The target was a DUF3144 domain-containing protein from Chromobacterium.

Target sequence: MTSPSTLAKPPPAPSQEQQRLLSQTLDACAMAFNCFALLRSTLTALQSQTPPASHQYLLADLSIQVLDDYAARFQHLYAEVQQAPLEAVSETVTTEIPGA

Starting antibody Fv, numbered sequentially along each chain: VH: EVQLQQSGAELVKPGASVKLSCTASGFTITDYWMHWVKQRPEKGLEWIGRILSAYDYIKYDPKFQDKATITADTSSNTAYLQLSSLTSEDTAVYYCAGALRKELDYWGQGTTLTVSS VL: DIQMTQSPASLSASVGETVTITCRASGNIGNRLAWYQQKQGKSPQLLVYNANNLADGVPSRFSGSGSGTQYSLKINSLQPEDFGSYYCQHIYSSPYTFGGGTKLEIK

Backbone model:
């Protein structure tokens, strides 16, 4: 019985290399989110030291908004990647492919 | 003296669009966050979004993303809220507010929007 | 998105009493919390910013407290002019949601 992955159909059972890339992507997203959370905390602390209605206060607030926007983008990417691997792994169980 | 003067009451039909205005005096809107807030009679306050027009940075509550468009005109020192595809759920008082020194320090008087057939 | 749960929804009290209104955030908001008062037919007015700082002109019988996810507004020795609606709001992350409000009525 032949595996679908041996003919013109690269379905897509992910290779070991592909699974490593997905895992690395999840790790990178988590690192970015944690970095953004630390920066957000730092900017919030700095903002509390500036006079309200000052330009510095507004710049800090804008910076925090930009960090929140990018953090949300990485959270969405993380969720998308996390949902992909389970079905793909199930499809590869029928075949052993050597990894390096 | 800081003031936010909003446009007058509106009575509109379902499906139409409306553009509400908020004119500032005593400060320049390009230097401050300008917010829009919705209040229905039996509901509390709902944050719609805000604009920092000096940097063209606009953020909406996702609930209003397809309903509301916030803009500003620096030459008239005026912020705008446009609401599209109006339904009875859009009947409310709409406030503009400025974050000049602290959270929402200064509020306009509100504009009553009534959507009725 | 962070939701604000405000309680009670309504409160009856007499002049001279002390009342407390609470807000709970669904996540840590780092003291980025404001309280507003809205009298019948008027725009909201800022009472408290950053959880515990009184806005200019607010009487000292008002006080805000709390941290993390739990916040309170206390009104000592209620006066006739204190009756109306009260709202909390966080400005920690978009969307900057309000609590459901508390209507404070004369008993």
């Amino acid at each position: 019985m032949t595996s679908p992955s041996t003919l013109a159909k690269p379905p897509p059972a992910p290779s070991q290399e592909q699974q490593r890339l997905l895992s690395q992507t999840l790790d990178a997203c988590a690192m970015a989110f944690n970095c953004f959370a630390l920066l957000r905390s730092t900017l919030t602390a700095l903002q509390s030291q500036t006079p309200p209605a000052s330009h510095q206060y507004l710049l800090a607030d804008l910076s925090i908004q930009v960090l929140d926007d990018y953090a949300a983008r990485f959270q969405h990417l993380y969720a998308e990647v996390q949902q992909a691997p389970l079905e793909a792994v199930s499809e590869t169980v029928t075949t052993e492919i050597p990894g390096a | 003296e800081v003031q936010l003067q909003q446009s007058g009451a509106e009575l509109v039909k379902p499906g139409a669009s409306v553009k509400l205005s908020c004119t500032a005096s005593g400060f320049t809107i390009t230097d401050y966050w300008m917010h829009w807030v919705k209040q229905r009679p039996e509901k509390g306050l709902e944050w719609i979004g805000r604009i920092l027009s000096a940097y063209d940075y606009i953020k909406y509550d996702p609930k209003f993303q397809d309903k509301a468009t916030i803009t500003a005109d620096t030459s008239s020192n005026t912020a705008y809220l446009q609401l599209s595809s109006l339904t009875s759920e859009d009947t409310a008082v709409y406030y503009c507010a400025g974050a000049l020194r602290k959270e929402l320090d200064y509020w306009g008087q509100g504009t009553t929007l009534t959507v009725s057939s | 998105d962070i939701q604000m749960t405000q309680s009670p929804a309504s409160l009856s009290a007499s002049v001279g009493e002390t009342v407390t209104i609470t807000c709970r955030a669904s996540g840590n908001i780092g003291n980025r919390l404001a309280w507003y008062q809205q009298k019948q037919g008027k725009s909201p007015q800022l009472l408290v910013y950053n959880a515990n700082n009184l806005a200019d002109g607010v009487p000292s019988r008002f006080s805000g407290s709390g941290s993390g996810t739990q916040y309170s507004l206390k009104i000592n020795s209620l006066q006739p002019e204190d009756f109306g609606s009260y709202y909390c709001q966080h400005i920690y992350s978009s969307p900057y949601t309000f609590g459901g409000g508390t209507k404070l009525e004369i008993k």

All structures and changes in binding described here were computed, not measured.

The first variant, heavy-chain Y57L+K102F, had an unfavorable predicted effect on binding. It put hydrophobic side chains in place of a CDR-H2 tyrosine and a CDR-H3 lysine. Neither it nor the starting design docked convincingly, so contacts could not explain the result.

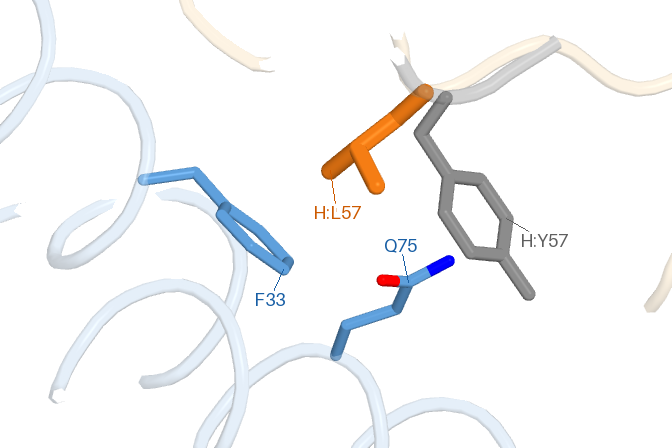
Heavy-chain Y57L near target F33 and Q75, with the old binder laid onto the new pose, the old side chain gray, the new one orange and target residues blue. Each close-up shows one of several predicted models, with close polar atoms joined by dashes; the text follows the consensus of the predictions, so the two can differ.

What heavy-chain Y55M + light-chain Y96K did to predicted binding was reduce it. Aromatic rings in CDR-H2 and CDR-L3 gave way to flexible side chains, one of them charged. The placement stayed too uncertain to suggest a cause.

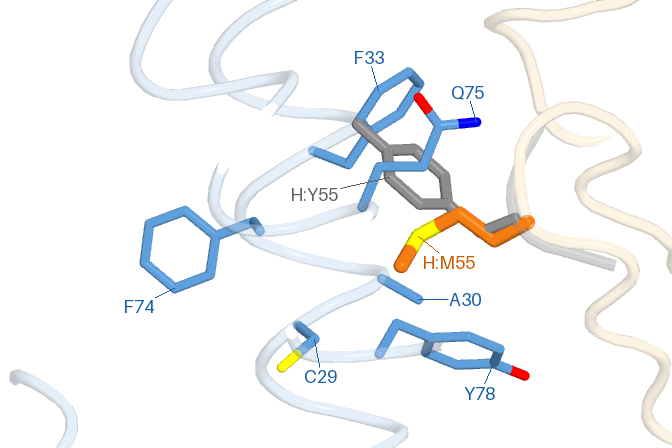
Heavy-chain Y55M near target F33, F74 and Y78, with the old binder laid onto the new pose.

The short version for heavy-chain R50F+Y57F+L100A: likely worse binding. These edits stripped a charge and a hydroxyl from CDR-H2 and shortened a CDR-H3 side chain. Again, no reliable binding mode emerged.

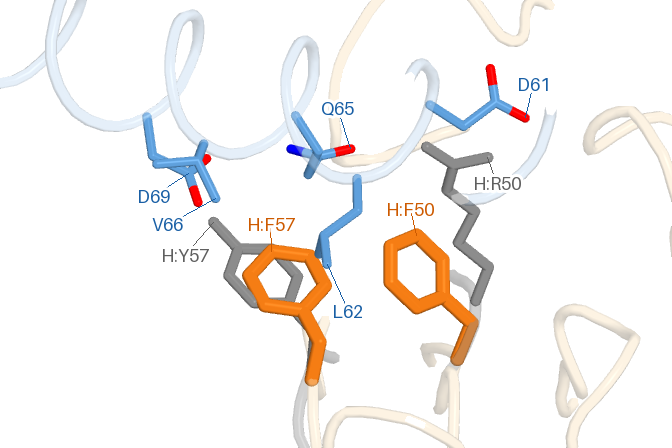
Heavy-chain Y57F and R50F with target D61, L62, Q65, V66 and D69.

When light-chain Y92F was modeled, the complex was destabilized. Only a CDR-L3 hydroxyl was removed, but with the docking unsettled, no lost interaction could be identified. The starting design remained the current lead.

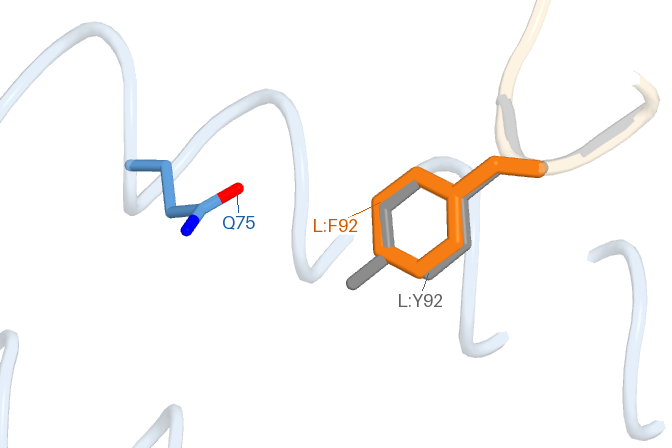
Light-chain Y92F near target Q75, with the old binder laid onto the new pose.

For heavy-chain L52A, the predicted effect was favorable. The antibody now took up a credible pose, with this CDR-H2 alanine just grazing target L58. The larger leucine may have kept the loop from settling against the target helix. This variant became the current lead.

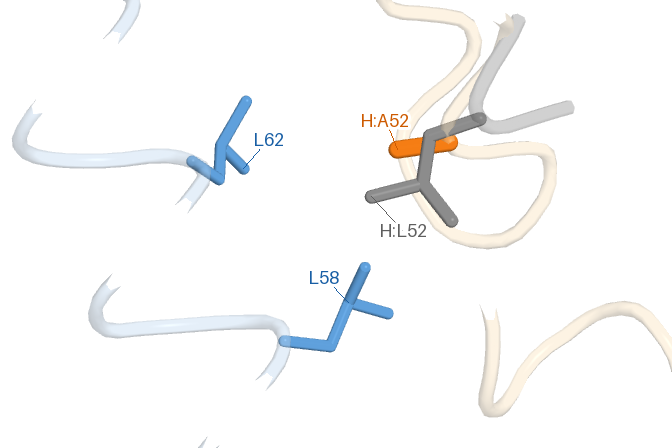
Heavy-chain L52A with target L58 and L62.

Relative to the current lead, heavy-chain T30P reduced predicted binding. The CDR-H1 threonine had made a backbone hydrogen bond to target H55, whereas proline only brushed target L58. Proline constrains the backbone and lacks an amide hydrogen, and either feature could have cost that bond. New packing of heavy-chain Y55 against target L58 apparently did not compensate.

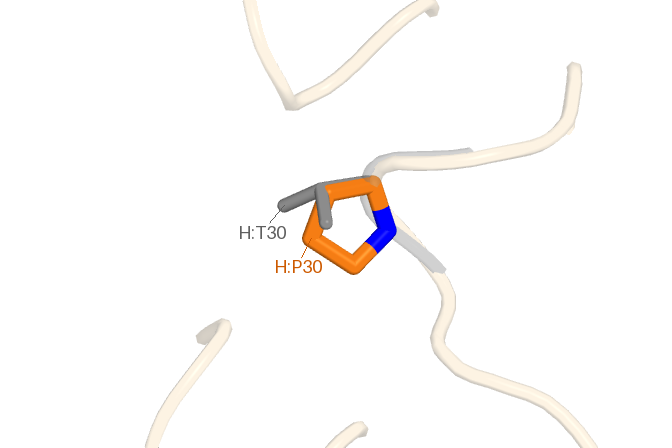
Heavy-chain T30P, with no target residue close enough to be drawn.

Heavy-chain Y32F + light-chain S93R came out as likely better binding. In CDR-H1, the tyrosine's faint contact with target A53 and L58 became firmer packing of phenylalanine on A53. In CDR-L3, serine had scarcely reached target R40 and D68, while arginine lay against D68 and formed a salt bridge, despite the like charge of R40 nearby. Light-chain S94 also gained a hydrogen bond to target Q65. Either edit could have driven the gain, and both were carried forward.

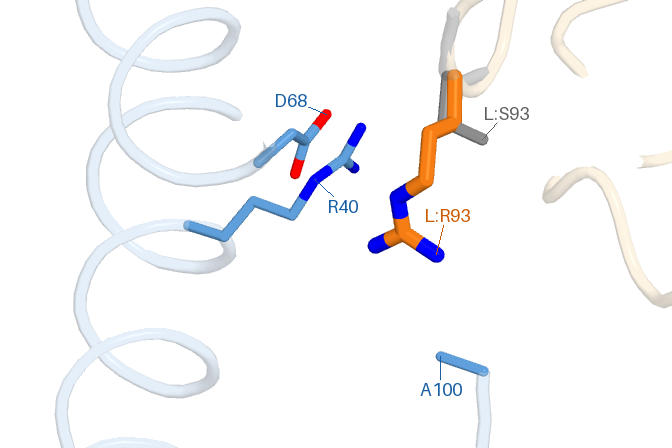
Light-chain S93R with target R40 and D68.

Modeling heavy-chain D31S+Y57N+L100F gave a greatly destabilized complex. In the current lead, heavy-chain D31 hydrogen-bonded to target H55, and heavy-chain Y57 lay across target L62, Q65 and V66 while hydrogen-bonding to D69. Heavy-chain L100 held target A53 through packing and a backbone-to-backbone hydrogen bond. The variant had no dependable pose, and the loss could not be assigned to any one edit.

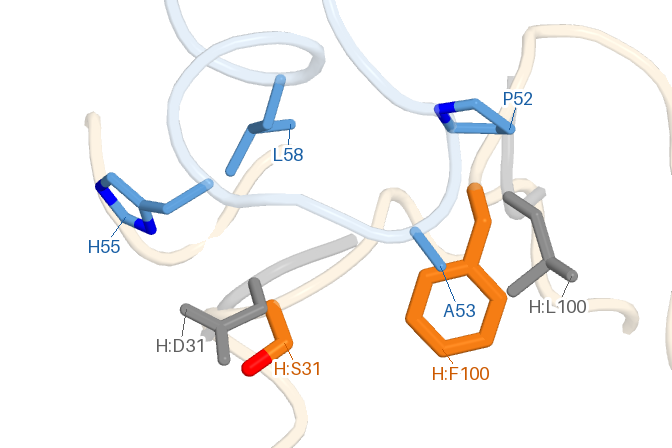
Heavy-chain L100F and D31S near target P52, A53, H55 and L58, with the variant laid onto the earlier design's pose.

The computed effect of heavy-chain D31M+W33Y was strongly unfavorable. W33 in CDR-H1 had covered target L58, D61, L62 and Q65 and hydrogen-bonded to D61. Tyrosine offers a smaller ring and a differently placed donor, and methionine is a poor substitute for the aspartate's bond to target H55. Either could explain why the docking became uncertain again.

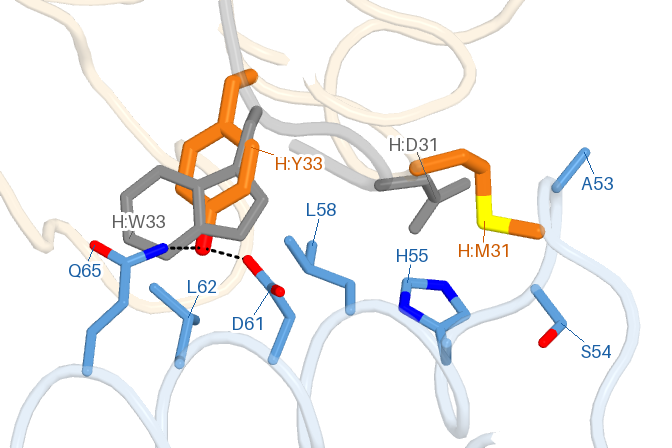
Heavy-chain W33Y and D31M with target H55, L58, D61, L62 and Q65.

What light-chain Y92F did to predicted binding, now on the current lead, was essentially nothing. Side-chain packing against target R40 dropped away, but the backbone hydrogen bond to it survived. That bond needs no hydroxyl, which may explain the tolerance here. The edit was not kept at this stage.

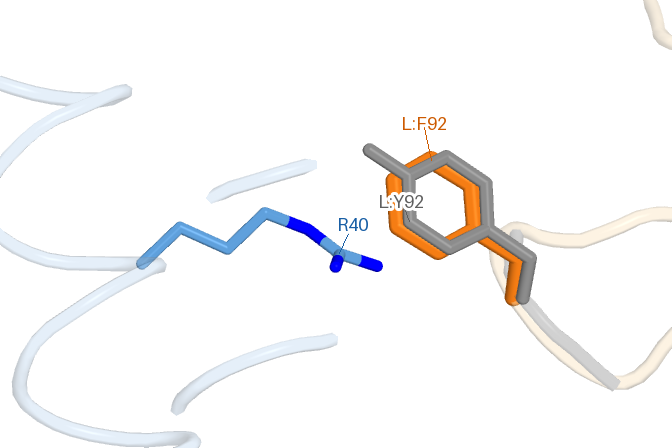
Light-chain Y92F with target R40.

In short, heavy-chain D31L + light-chain R93H likely meant much worse binding. Leucine rested on target H55 and L59 in place of the aspartate's hydrogen bond. Histidine, shorter than arginine and mostly neutral, lost the salt bridge to target D68 and made no lasting contact. The antibody also adopted a different pose, so the leucine's new packing was not a simple addition to the old interface.

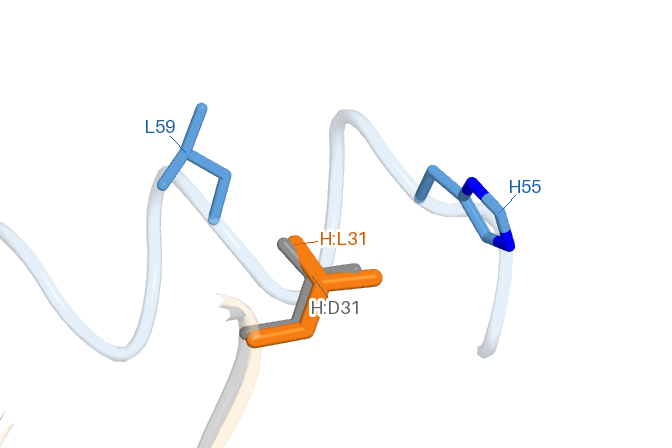
Heavy-chain D31L near target H55 and L59, with the old binder laid onto the new pose.

When heavy-chain L100T + light-chain G30D+Y92F was modeled, the complex was stabilized. Threonine preserved both the backbone hydrogen bond and the packing with target A53. Light-chain position 30, in CDR-L1, had no stable contact before or after, and light-chain F92 again kept only its backbone bond to target R40. The contacts did not explain the gain, though the neutral result for Y92F alone pointed toward the other edits. All three entered the current lead.

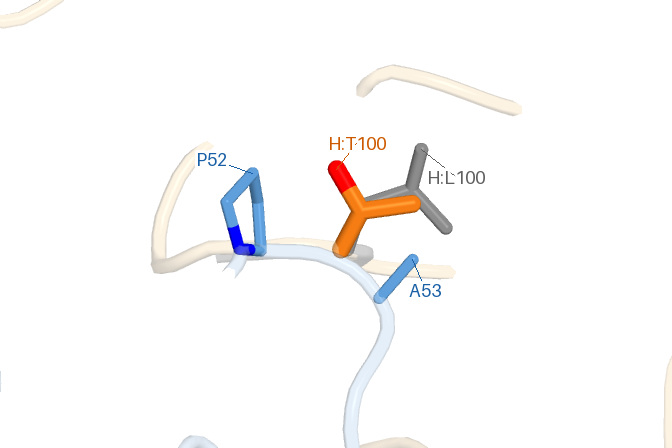
Heavy-chain L100T with target P52 and A53.

Light-chain R32E+Y96F was predicted to affect binding favorably. Position 32 in CDR-L1 still only skimmed target T44, and position 96 in CDR-L3 still only skimmed target Q65. The new contact lay elsewhere, with light-chain R93 packing against target R40. Reversing the charge at position 32 may have eased repulsion around these arginines, but neither edit was tested alone. Both were retained.

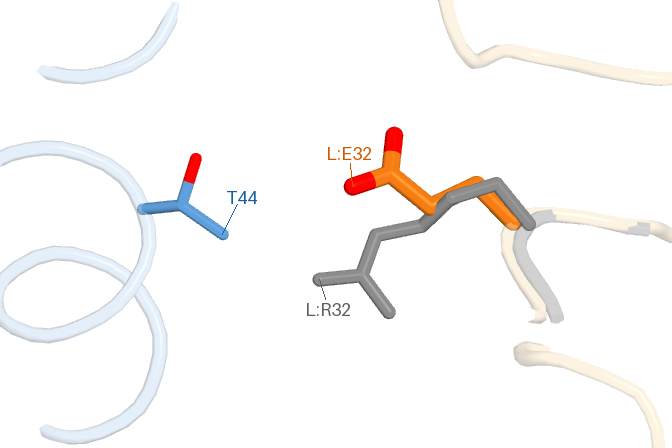
Light-chain R32E with target T44.

Heavy-chain F32L + light-chain F92Y did essentially nothing to predicted binding. Leucine sat against target A53 as phenylalanine had. At light-chain position 92, either aromatic residue now packed against target R40 and kept the backbone bond to it. The current lead stood.

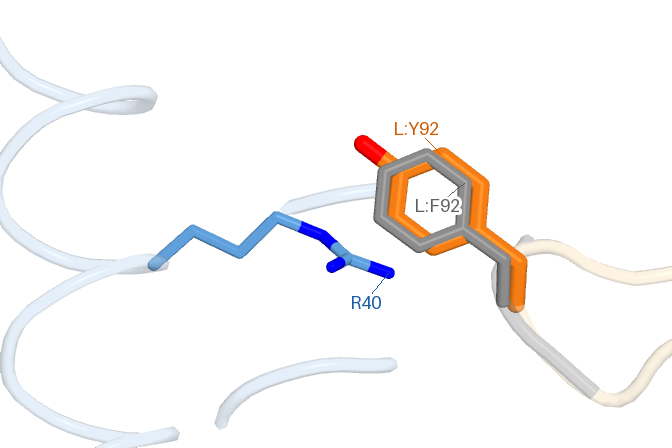
Light-chain F92Y with target R40.

The short version for heavy-chain F32L alone: likely no change. Packing on target A53 persisted, suggesting that this small nonpolar contact did not require an aromatic ring. Phenylalanine stayed in the current lead.

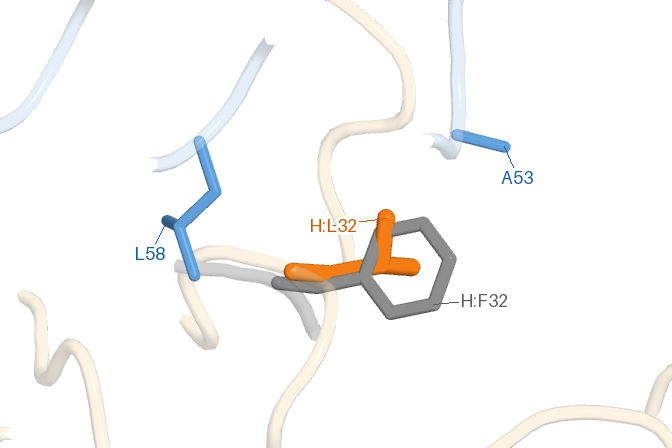
Heavy-chain F32L with target A53 and L58.

With heavy-chain K102M, the modeled complex was destabilized. The CDR-H3 lysine had both packed against target D61 and formed a salt bridge with it. Methionine, similar in shape but uncharged, kept only the packing, so the charge was probably what mattered. Light-chain R93 also lost its packing on target R40, and the edit was dropped.

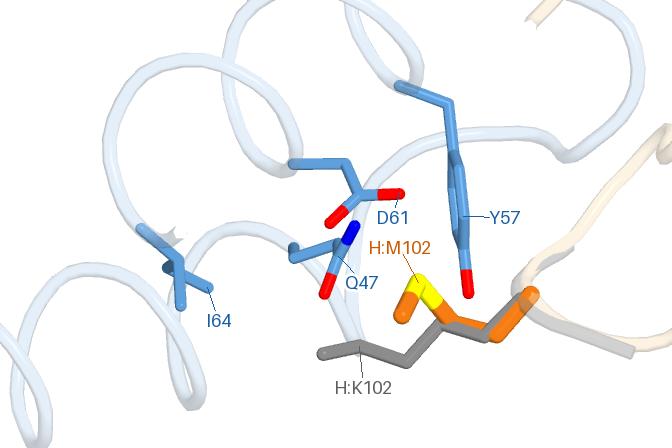
Heavy-chain K102M with target Q47, Y57, D61 and I64.

The best design overall carried heavy-chain Y32F+L52A+L100T and light-chain G30D+R32E+Y92F+S93R+Y96F. Its predicted binding was far better than that of the start, with moderate confidence in the interface.

Final sequence: VH: EVQLQQSGAELVKPGASVKLSCTASGFTITDFWMHWVKQRPEKGLEWIGRIASAYDYIKYDPKFQDKATITADTSSNTAYLQLSSLTSEDTAVYYCAGATRKELDYWGQGTTLTVSS VL: DIQMTQSPASLSASVGETVTITCRASGNIDNELAWYQQKQGKSPQLLVYNANNLADGVPSRFSGSGSGTQYSLKINSLQPEDFGSYYCQHIFRSPFTFGGGTKLEIK

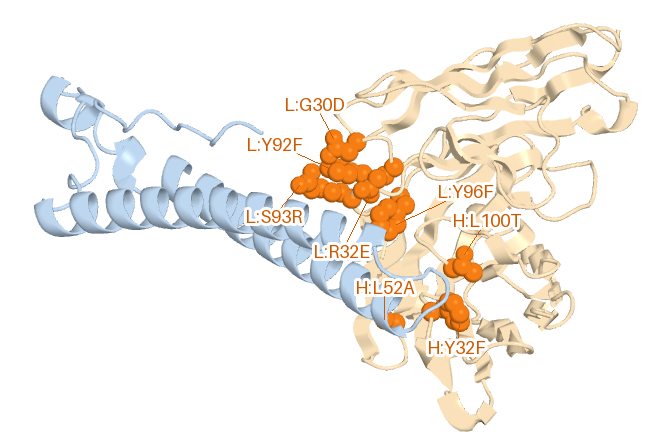
The whole final complex, with the target pale blue, the binder pale orange and side chains that differ from the start as orange spheres.

The predictions favored an aromatic core on the target's helical face around L58, L59, L62, Q65 and V66. Heavy-chain W33, Y55 and Y57 supplied it, each pairing a broad ring with a hydrogen bond, to target D61, H55 and D69 respectively. Nearby, heavy-chain position 52 did better with a small alanine than with leucine.

The target's acidic residues were met by long, positive side chains: heavy-chain R50 and K102 at D61, heavy-chain K59 at D69, and light-chain R93 at D68. Only K102 had its charge removed in isolation, making it the clearest case. Target Q65 took hydrogen bonds from heavy-chain R50 and light-chain S94.

At one edge, the models favored keeping heavy-chain T30 and D31 hydrogen-bonded to target H55, while heavy-chain R101 lay against target P52 and Y57. Target A53 accepted phenylalanine or leucine at heavy-chain position 32, and leucine or threonine at heavy-chain position 100. At the other edge, tyrosine and phenylalanine served about equally at light-chain position 92 beside target R40.

The predictions argued against proline at heavy-chain position 30 and against neutralizing heavy-chain K102. They also cautioned against replacing heavy-chain D31, W33 or Y57, or light-chain R93, although those losses all came from combined edits.